The target is a Uma2 family endonuclease from a Solirubrobacterales bacterium.

Target sequence: MSTTAIDLLAPVHRITIEQYDQMVDAGVFVEWPRVELIDGLLVEMSPMGEPHSLAIVWLTRSIIRQLDEFQMLGPQIPVRMAEFRSAPEPDIFVTTPDDFRSGRPKPLLTIEVSDASLGYDRITKARLYARRELPDYWIVNLRERVVEIHRAPVDGAYTEHTVHTAGATLRPLLLPDVTLELDDLLAFVDG

Starting minibinder sequence: MTKEERERFLKILENNLDFMEAHPEFFSDEILDMVEDDRELLDAYKNRGDKEAADELIDKYYGEQ

Here is the predicted structure of the unmutated complex.
């Protein structure tokens, strides 16, 4: 039987946040790889290597020590975006306690640590975070030993991009009391 | 889409089809029919080298906008 133009345009299903929640509650993902929901598709999360884990440890400790009680760090927990059928799990984000309790946080700072997933972090995650209008998105690029900072989201795309290399002092856009020395991060990851 | 991005998408799609076929209780019969159609196209690409089937899958997911 020949395929018609109508058959070629058949719709696809994108998993809703509600369907995803039902699956989580039913324990379905216990037997599957660790996944996050992105644009209605289940995306397998890369295993954490030691450099990735060490970067998260350093960033978590360094950022928390500089936050006041009105700012909280969320490590590897979902940022729910029902309107985009997505629940990404950034390696680190910072927001307020009230925003955390809302169940739909809009982070002031979002950080992905990247070793093997650079294209995913630069393209897929960046587009999603820009559509959510997250103001300050960092990719800690362990391979190139730089931090790529994306800001000024407009129409679902970040319009400001900077690359920070050895010797840089990193400052979140909306957390004025936080500074991070890239050399210290990289020294800790190196051992 | 680069070649690497296309292959990454097709792998993500394969994993999603595997999941939906294993857990039909979460999906309507209409959705499972769509899954079956997508599986046929994916198999045509993977098992028989049908590159037009892969192009069709990508167009379905990205051309639906």
């Amino acid at each position: 039987m020949s395929t018609t133009a109508i058959d070629l345009l058949a719709p696809v299903h994108r998993i809703t946040i509600e369907q995803y929640d039902q699956m989580v509650d039913a324990g379905v993902f216990v037997e599957w790889p660790r996944v996050e929901l992105i644009d209605g598709l289940l995306v397998e999360m890369s295993p954490m290597g030691e450099p990735h884990s060490l970067a998260i440890v350093w960033l978590t400790r360094s950022i928390i020590r500089q936050l006041d009680e009105f700012q909280m760090l969320g490590p590897q927990i979902p940022v729910r975006m029902a309107e985009f059928r997505s629940a990404p799990e950034p390696d680190i984000f910072v927001t307020t306690p009230d925003d955390f309790r809302s169940g739909r946080p809009k982070p002031l700072l979002t950080i992905e640590v990247s070793d093997a997933s650079l294209g995913y972090d630069r393209i897929t995650k960046a587009r999603l975070y820009a559509r959510r209008e997250l103001p300050d998105y960092w990719i800690v690029n362990l391979r190139e030993r730089v931090v790529e900072i994306h800001r000024a989201p407009v129409d679902g795309a970040y319009t400001e991009h900077t690359v920070h290399t050895a010797g840089a002092t990193l400052r979140p856009l909306l957390l004025p009391d936080v500074t991070l020395e890239l050399d210290d991060l990289l020294a800790f990851v190196d051992g | 889409m680069t070649k690497e991005e296309r292959e990454r998408f097709l792998k993500i799609l394969e994993n999603n089809l595997d999941f939906m076929e294993a857990h039909p209780e979460f999906f309507s019969d209409e959705i499972l029919d769509m899954v079956e159609d997508d599986r046929e196209l994916l198999d045509a690409y993977k098992n028989r080298g049908d590159k037009e089937a892969a192009d069709e899958l990508i167009d379905k997911y990205y051309g639906e906008q």

All structures and effects described here were predicted computationally, and binding was never measured.

## Round 1

F19L+I31Y+Y61L left the predicted stability of the complex essentially unchanged, and the starting design remained the parent sequence. In binder helix 1, Leu19 kept the contacts of Phe19 with target Met23, Phe29 and Trp32 but lost Val28 and Leu42. Although the binder shifted, its Tyr31 still met target His13, and its Leu61 preserved a backbone hydrogen bond to target Arg14.

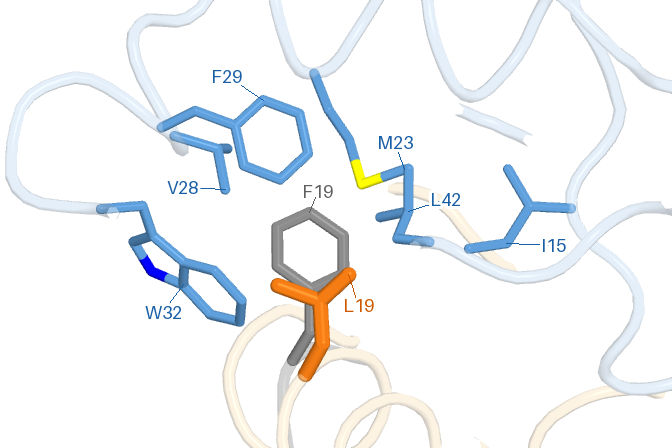
F19L, with the old side chain in gray, the new one in orange and target residues, including Met23, Phe29 and Trp32, in blue. These views use one predicted model apiece and draw its polar contacts as dashes; the text goes by what most predictions agree on, which may be fewer bonds.

## Round 2

I12W+N16M+M34H was strongly disfavored by the calculation, and the variant could not be placed reliably. In the parent, Ile12 lay against target Leu41 and Val43, Asn16 hydrogen-bonded to the backbone of target Leu42, and Met34 touched target Val12. A methionine side chain cannot replace that bond, and tryptophan may crowd the target strand, but neither effect was isolated.

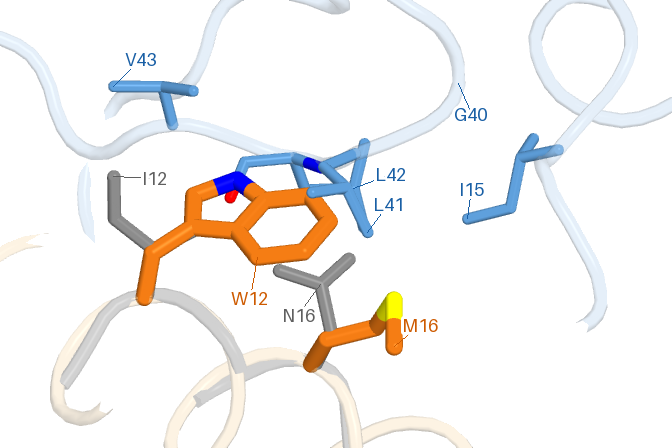
I12W and N16M, superimposed on the parent pose beside target Leu41, Leu42 and Val43.

## Round 3

F19Y+I31M+E56Q was predicted to destabilize the complex severely, leaving no well-defined binding mode. Tyrosine adds a hydroxyl where binder Phe19 sat among nonpolar target side chains, and burying it may be costly. The replacement of binder Ile31, which had touched target His13, could also have contributed.

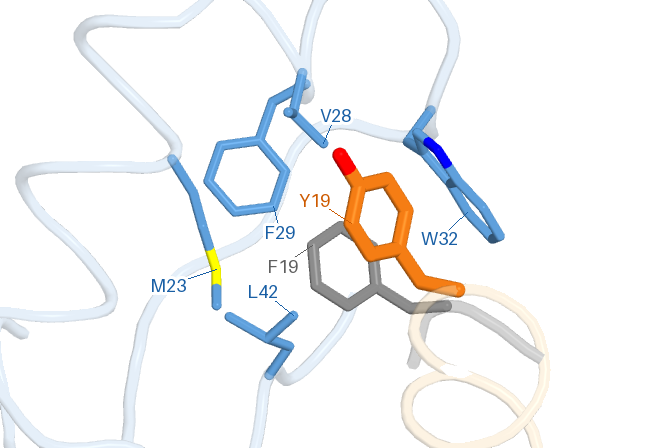
F19Y, overlaid on the parent pose among target Met23, Val28, Phe29, Trp32 and Leu42.

## Round 4

F19I+E56K+D59S was favored by the calculation and became the parent sequence. Binder Ile19 retained target Phe29, Trp32 and Leu42 while giving up Met23 and Val28. Positions 56 and 59, in binder helix 3, had no persistent target contact before or after. Their mutations made the binder less negative, but the contacts do not explain the gain.

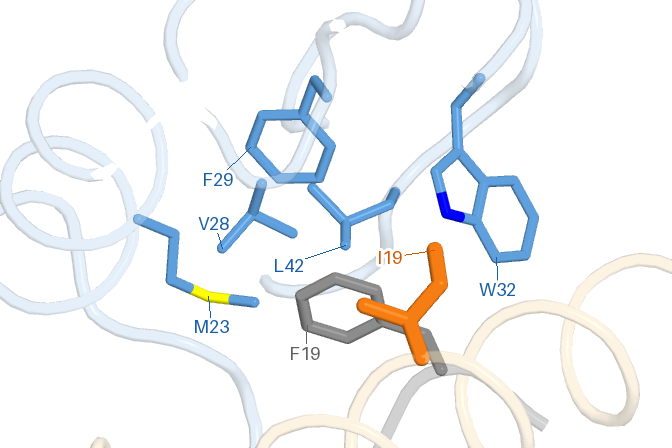
F19I with target Met23, Val28, Phe29, Trp32 and Leu42.

## Round 5

N15L+M34Q+D37E was predicted to stabilize the complex and was carried forward. Binder Asn15 had only grazed target Trp32, whereas Leu15 packed against it, joined by binder Ala22 and His23. In helix 2, Gln34 largely withdrew from target Pro11, Val12 and His13, and position 37 remained without a steady partner. Better nonpolar coverage of the tryptophan ring is a plausible, though unisolated, cause.

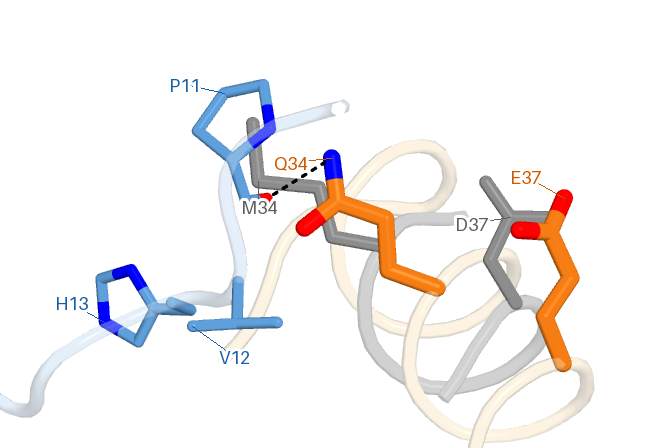
M34Q and D37E, shown with target Pro11, Val12 and His13.

## Round 6

F26L+I31V+D38Q was heavily disfavored in the model. Phe26, in the binder loop after helix 1, had spanned Gln22, Met23, Ala26 and Val28 on a helical stretch of the target; Leu26 reached only Met23. Binder Val31 kept target His13 and Gln38 bonded to the backbone of target Pro11, but the binder moved and its His23 lost a hydrogen bond to target Trp32. The broad ring may help to anchor the loop.

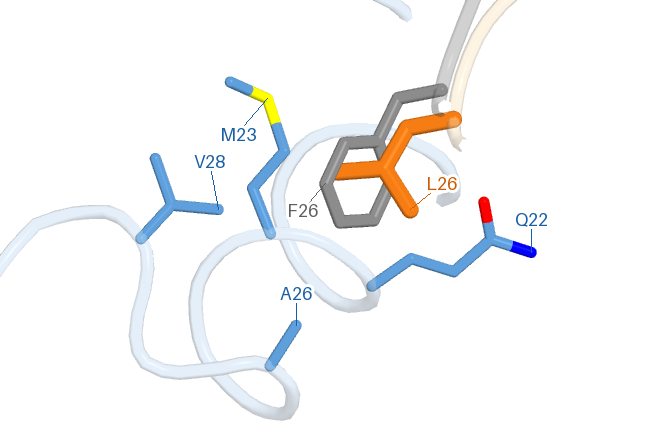
F26L beside target Gln22, Met23, Ala26 and Val28.

## Round 7

R8I+I19Y+F26R caused a large predicted destabilization, with no dependable pose. The mutations removed binder Arg8, which had rested on target Tyr120, and put polar groups at positions 19 and 26, both previously facing mostly nonpolar surface. The result agrees with round 3 on Tyr19, although other mutations accompanied it both times.

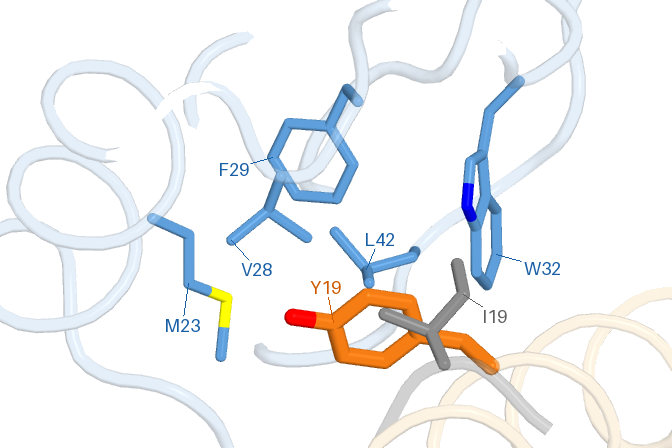
I19Y with target residues including Phe29, Trp32 and Leu42.

## Round 8

N16Y+K60F+Q65M was strongly disfavored by the calculation. Binder Tyr16 reached more of the target and hydrogen-bonded to the backbone of its His13, Ile15 and Gly40, but lost the bond to Leu42. Binder Ile12 also left target Leu41, and position 60 moved from target Val12 to Pro11. The added contacts may have been a poor substitute for the original fit along the strand.

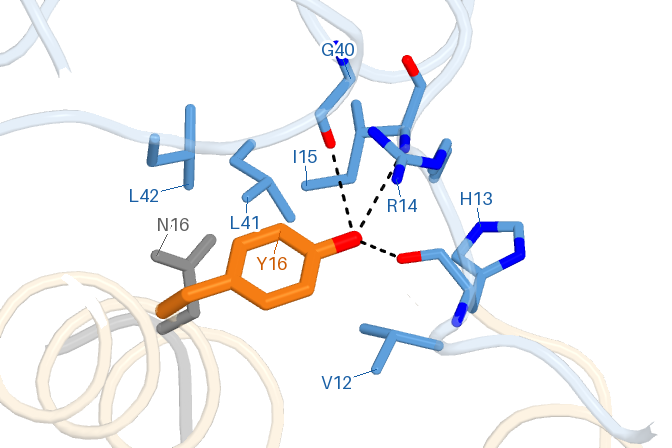
N16Y with target His13, Ile15, Gly40, Leu41 and Leu42.

## Round 9

I19F+S59D+G63E made no appreciable difference to the prediction and was not retained. Binder Phe19 regained target Met23 and Val28, while positions 59 and 63 had no lasting contacts. Undoing F19I and D59S thus carried no evident cost in this combination, which cautions against crediting the gain in round 4 to isoleucine.

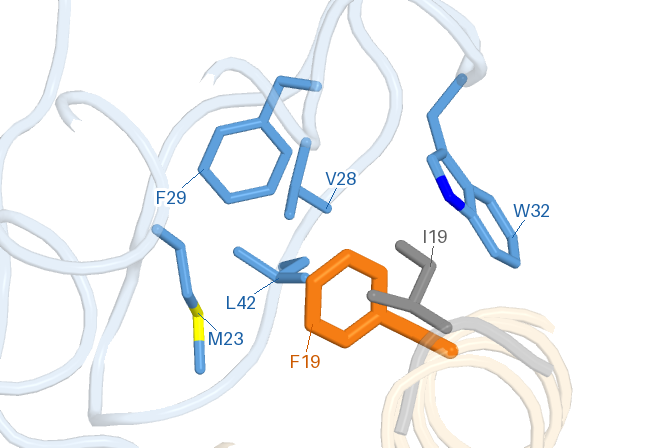
I19F among target Met23, Val28, Phe29, Trp32 and Leu42.

## Round 10

I12L+L15W+F26W was predicted to destabilize the complex greatly. Binder Leu12 kept target Leu41 and Val43, and Trp15 spread from target Trp32 onto the nearby strands. However, binder Trp26 lost target Gln19 and Gln22, binder Asp18 and Ala22 left target Trp32, and Ile19 left target Phe29. The larger rings may have prevented their neighbors from seating closely.

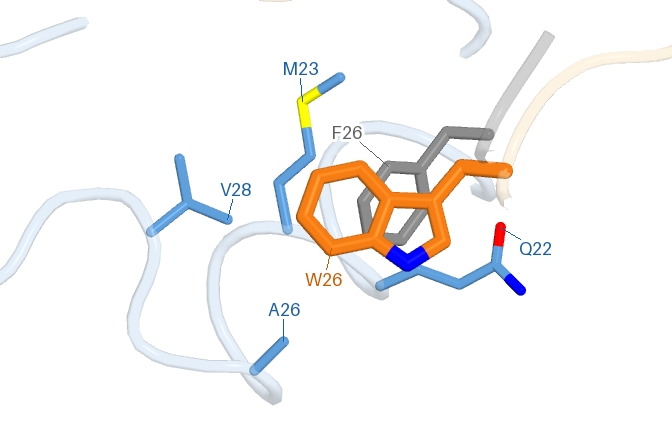
F26W beside target Gln22, Met23, Ala26 and Val28.

## Round 11

For R8F+F9P+N16R, the calculation was sharply unfavorable. Binder Phe8 did not hold target Tyr120, and Arg16 exchanged the contacts with target Leu41 and Leu42 for a bond to the backbone of His13. Proline lacks an amide hydrogen and may also have distorted binder helix 1.

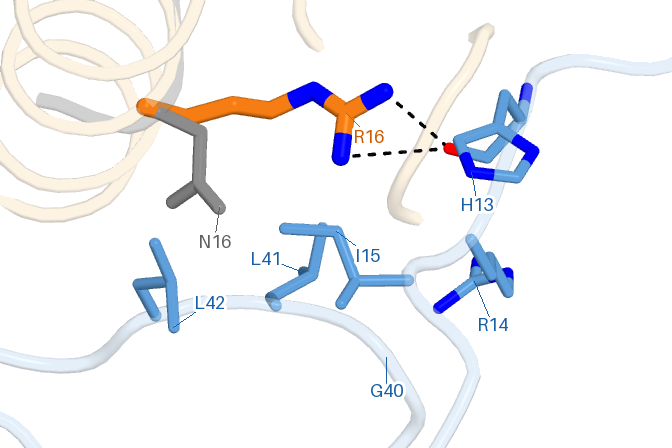
N16R with target His13, Leu41 and Leu42.

## Round 12

N16M+D38M+Q65Y was strongly disfavored in the prediction. Binder Met16 lay against target Ile15, Leu41 and Leu42 without the hydrogen bond, Met38 met target Val12, and Tyr65 found no steady partner. Every variant lacking Asn16 had now fared badly, suggesting that its short amide suits the strand backbone, although it was never mutated alone.

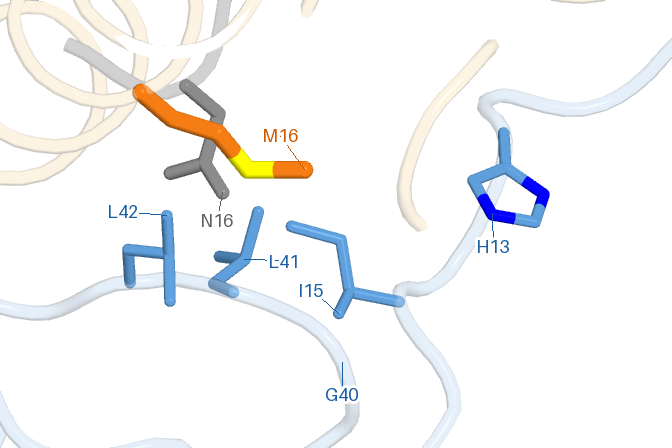
N16M with target Ile15, Leu41 and Leu42.

## Round 13

F9L+R48G+K51E was predicted to stabilize the complex and became the parent sequence. Binder Phe9 had only brushed target Leu41, and none of the new side chains contacted the target consistently. Elsewhere, binder Leu13, Gln34 and Lys60 gained target Leu41, Ala10 and Leu9, respectively, while Tyr61 lost target Val12. The benefit was presumably indirect, and its source is unclear.

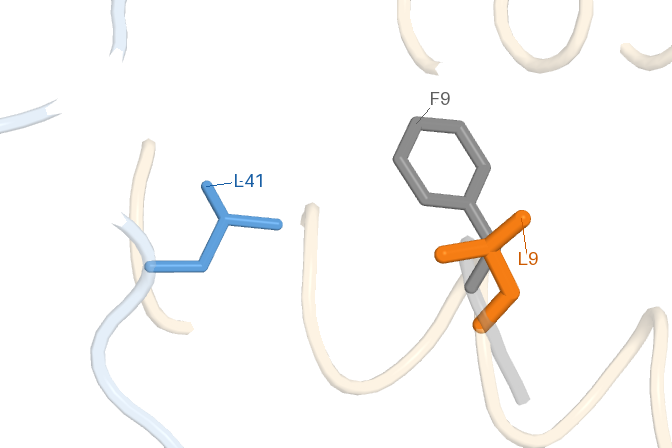
F9L near target Leu41.

## Round 14

F27K+L57F+E64I led to a large loss of computed stability. Binder Phe27 had covered target His13, Gln19 and Met23, whereas Lys27 made only marginal contact with His13. Binder Phe57 had no steady partner and Ile64 reached target Ile6, but the pose changed and His23 separated from target Trp32. A flexible, charged chain probably fills this site less well than a ring.

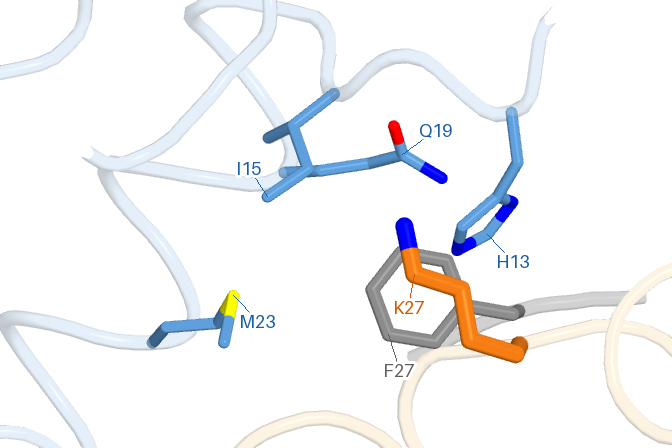
F27K with target His13, Ile15, Gln19 and Met23.

## Round 15

I19V+K56R+E64D was roughly neutral in the calculation, so the parent sequence was kept. Binder Val19 held target Trp32 and Leu42 but no longer reached Phe29, position 56 lost target Ile6, and Asp64 made no lasting contact. Position 19 therefore appeared to accept nonpolar side chains of quite different sizes.

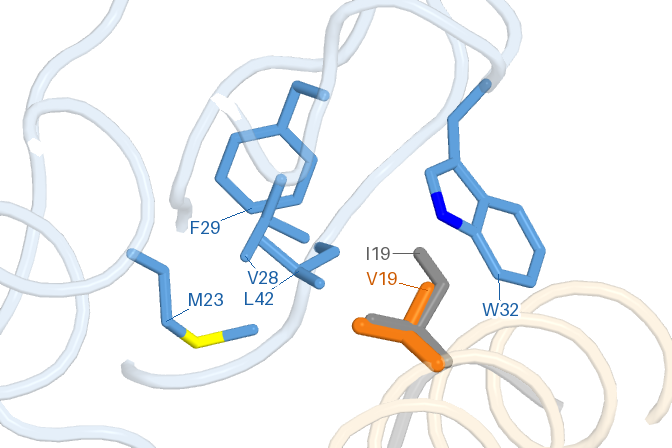
I19V with target residues including Phe29, Trp32 and Leu42.

## Round 16

R8I+F26T+F27S was predicted to be strongly destabilizing. Binder Ile8 lost target Tyr120. In the loop, Thr26 made a backbone hydrogen bond to target Gln19 but packed only against Met23, and Ser27 scarcely reached the target. Together with rounds 6 and 14, this suggests that the paired phenylalanines supply important packing.

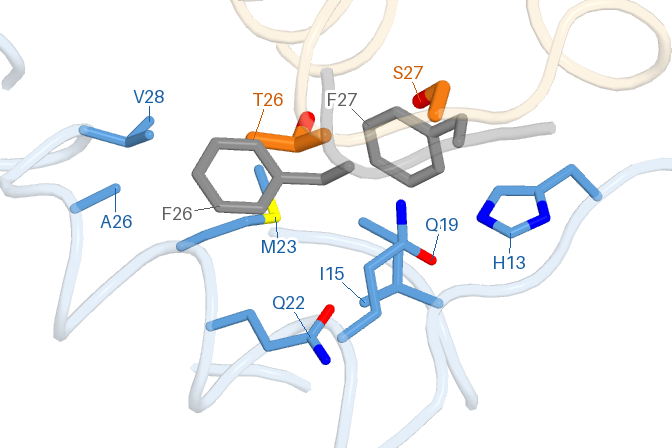
F26T and F27S with target His13, Gln19, Gln22, Met23, Ala26 and Val28.

## Round 17

L15Q+H23A+E52I was disfavored by the calculation and was not adopted. Binder Gln15 hydrogen-bonded to target Glu44 but left Trp32. Binder Ala23 kept target Val28 while losing both the packing and the hydrogen bond with Trp32, and Ala22 lost that residue too. With position 52 away from steady contact, uncovering the tryptophan is the likeliest explanation.

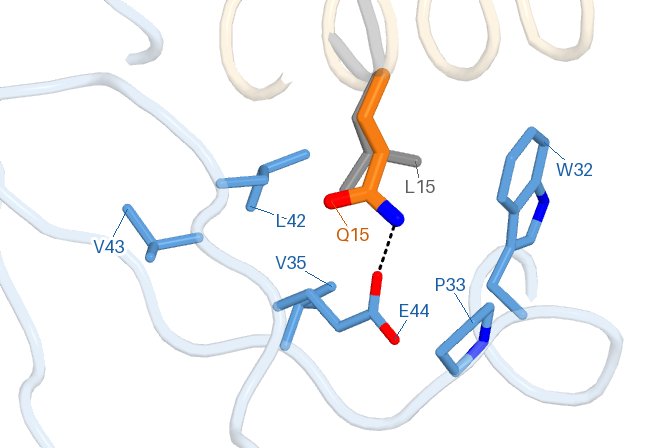
L15Q with target residues including Trp32 and Glu44.

## Final design

The best design came from round 13 and was strongly favored over the starting sequence by the calculation. It carried F9L+N15L+F19I+M34Q+D37E+R48G+K51E+E56K+D59S.

Final sequence: MTKEERERLLKILELNLDIMEAHPEFFSDEILDQVEEDRELLDAYKNGGDEEAADKLISKYYGEQ

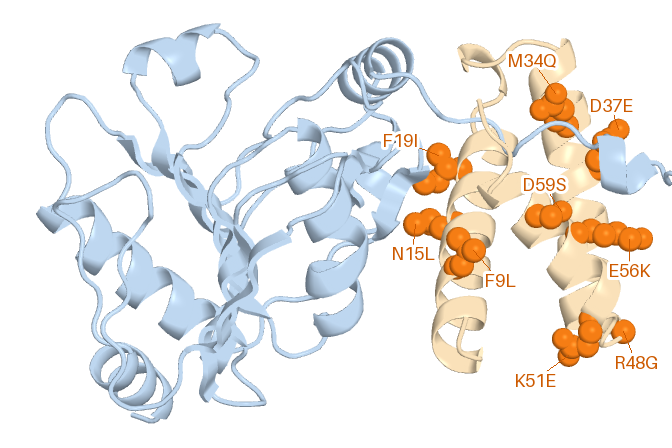
The final complex, with the target in pale blue, the binder in pale orange and side chains that differ from the start as orange spheres.

The predictions favor a binder whose first helix lies along the target strand from Leu41 to Val43, with aliphatic Ile12 against the side chains and the short amide of Asn16 bonded to the Leu42 backbone. They also favor enclosing target Trp32 with binder Leu15, Ala22, a hydrogen-bonding His23 and a nonpolar residue at 19. Binder Phe26 and Phe27 cover the surface around target Met23, while Arg8 rests on target Tyr120, and Lys60 and Tyr61 hydrogen-bond to the target loop from Ala10 to Arg14.

Because mutations were made in groups, preferences at single positions remain inferences. With that limit, the predictions argue against replacing binder Asn16 or Arg8, placing tyrosine at 19 or tryptophan at 12 or 15, removing the contacts around target Trp32, and exchanging the loop phenylalanines for smaller, larger or charged residues.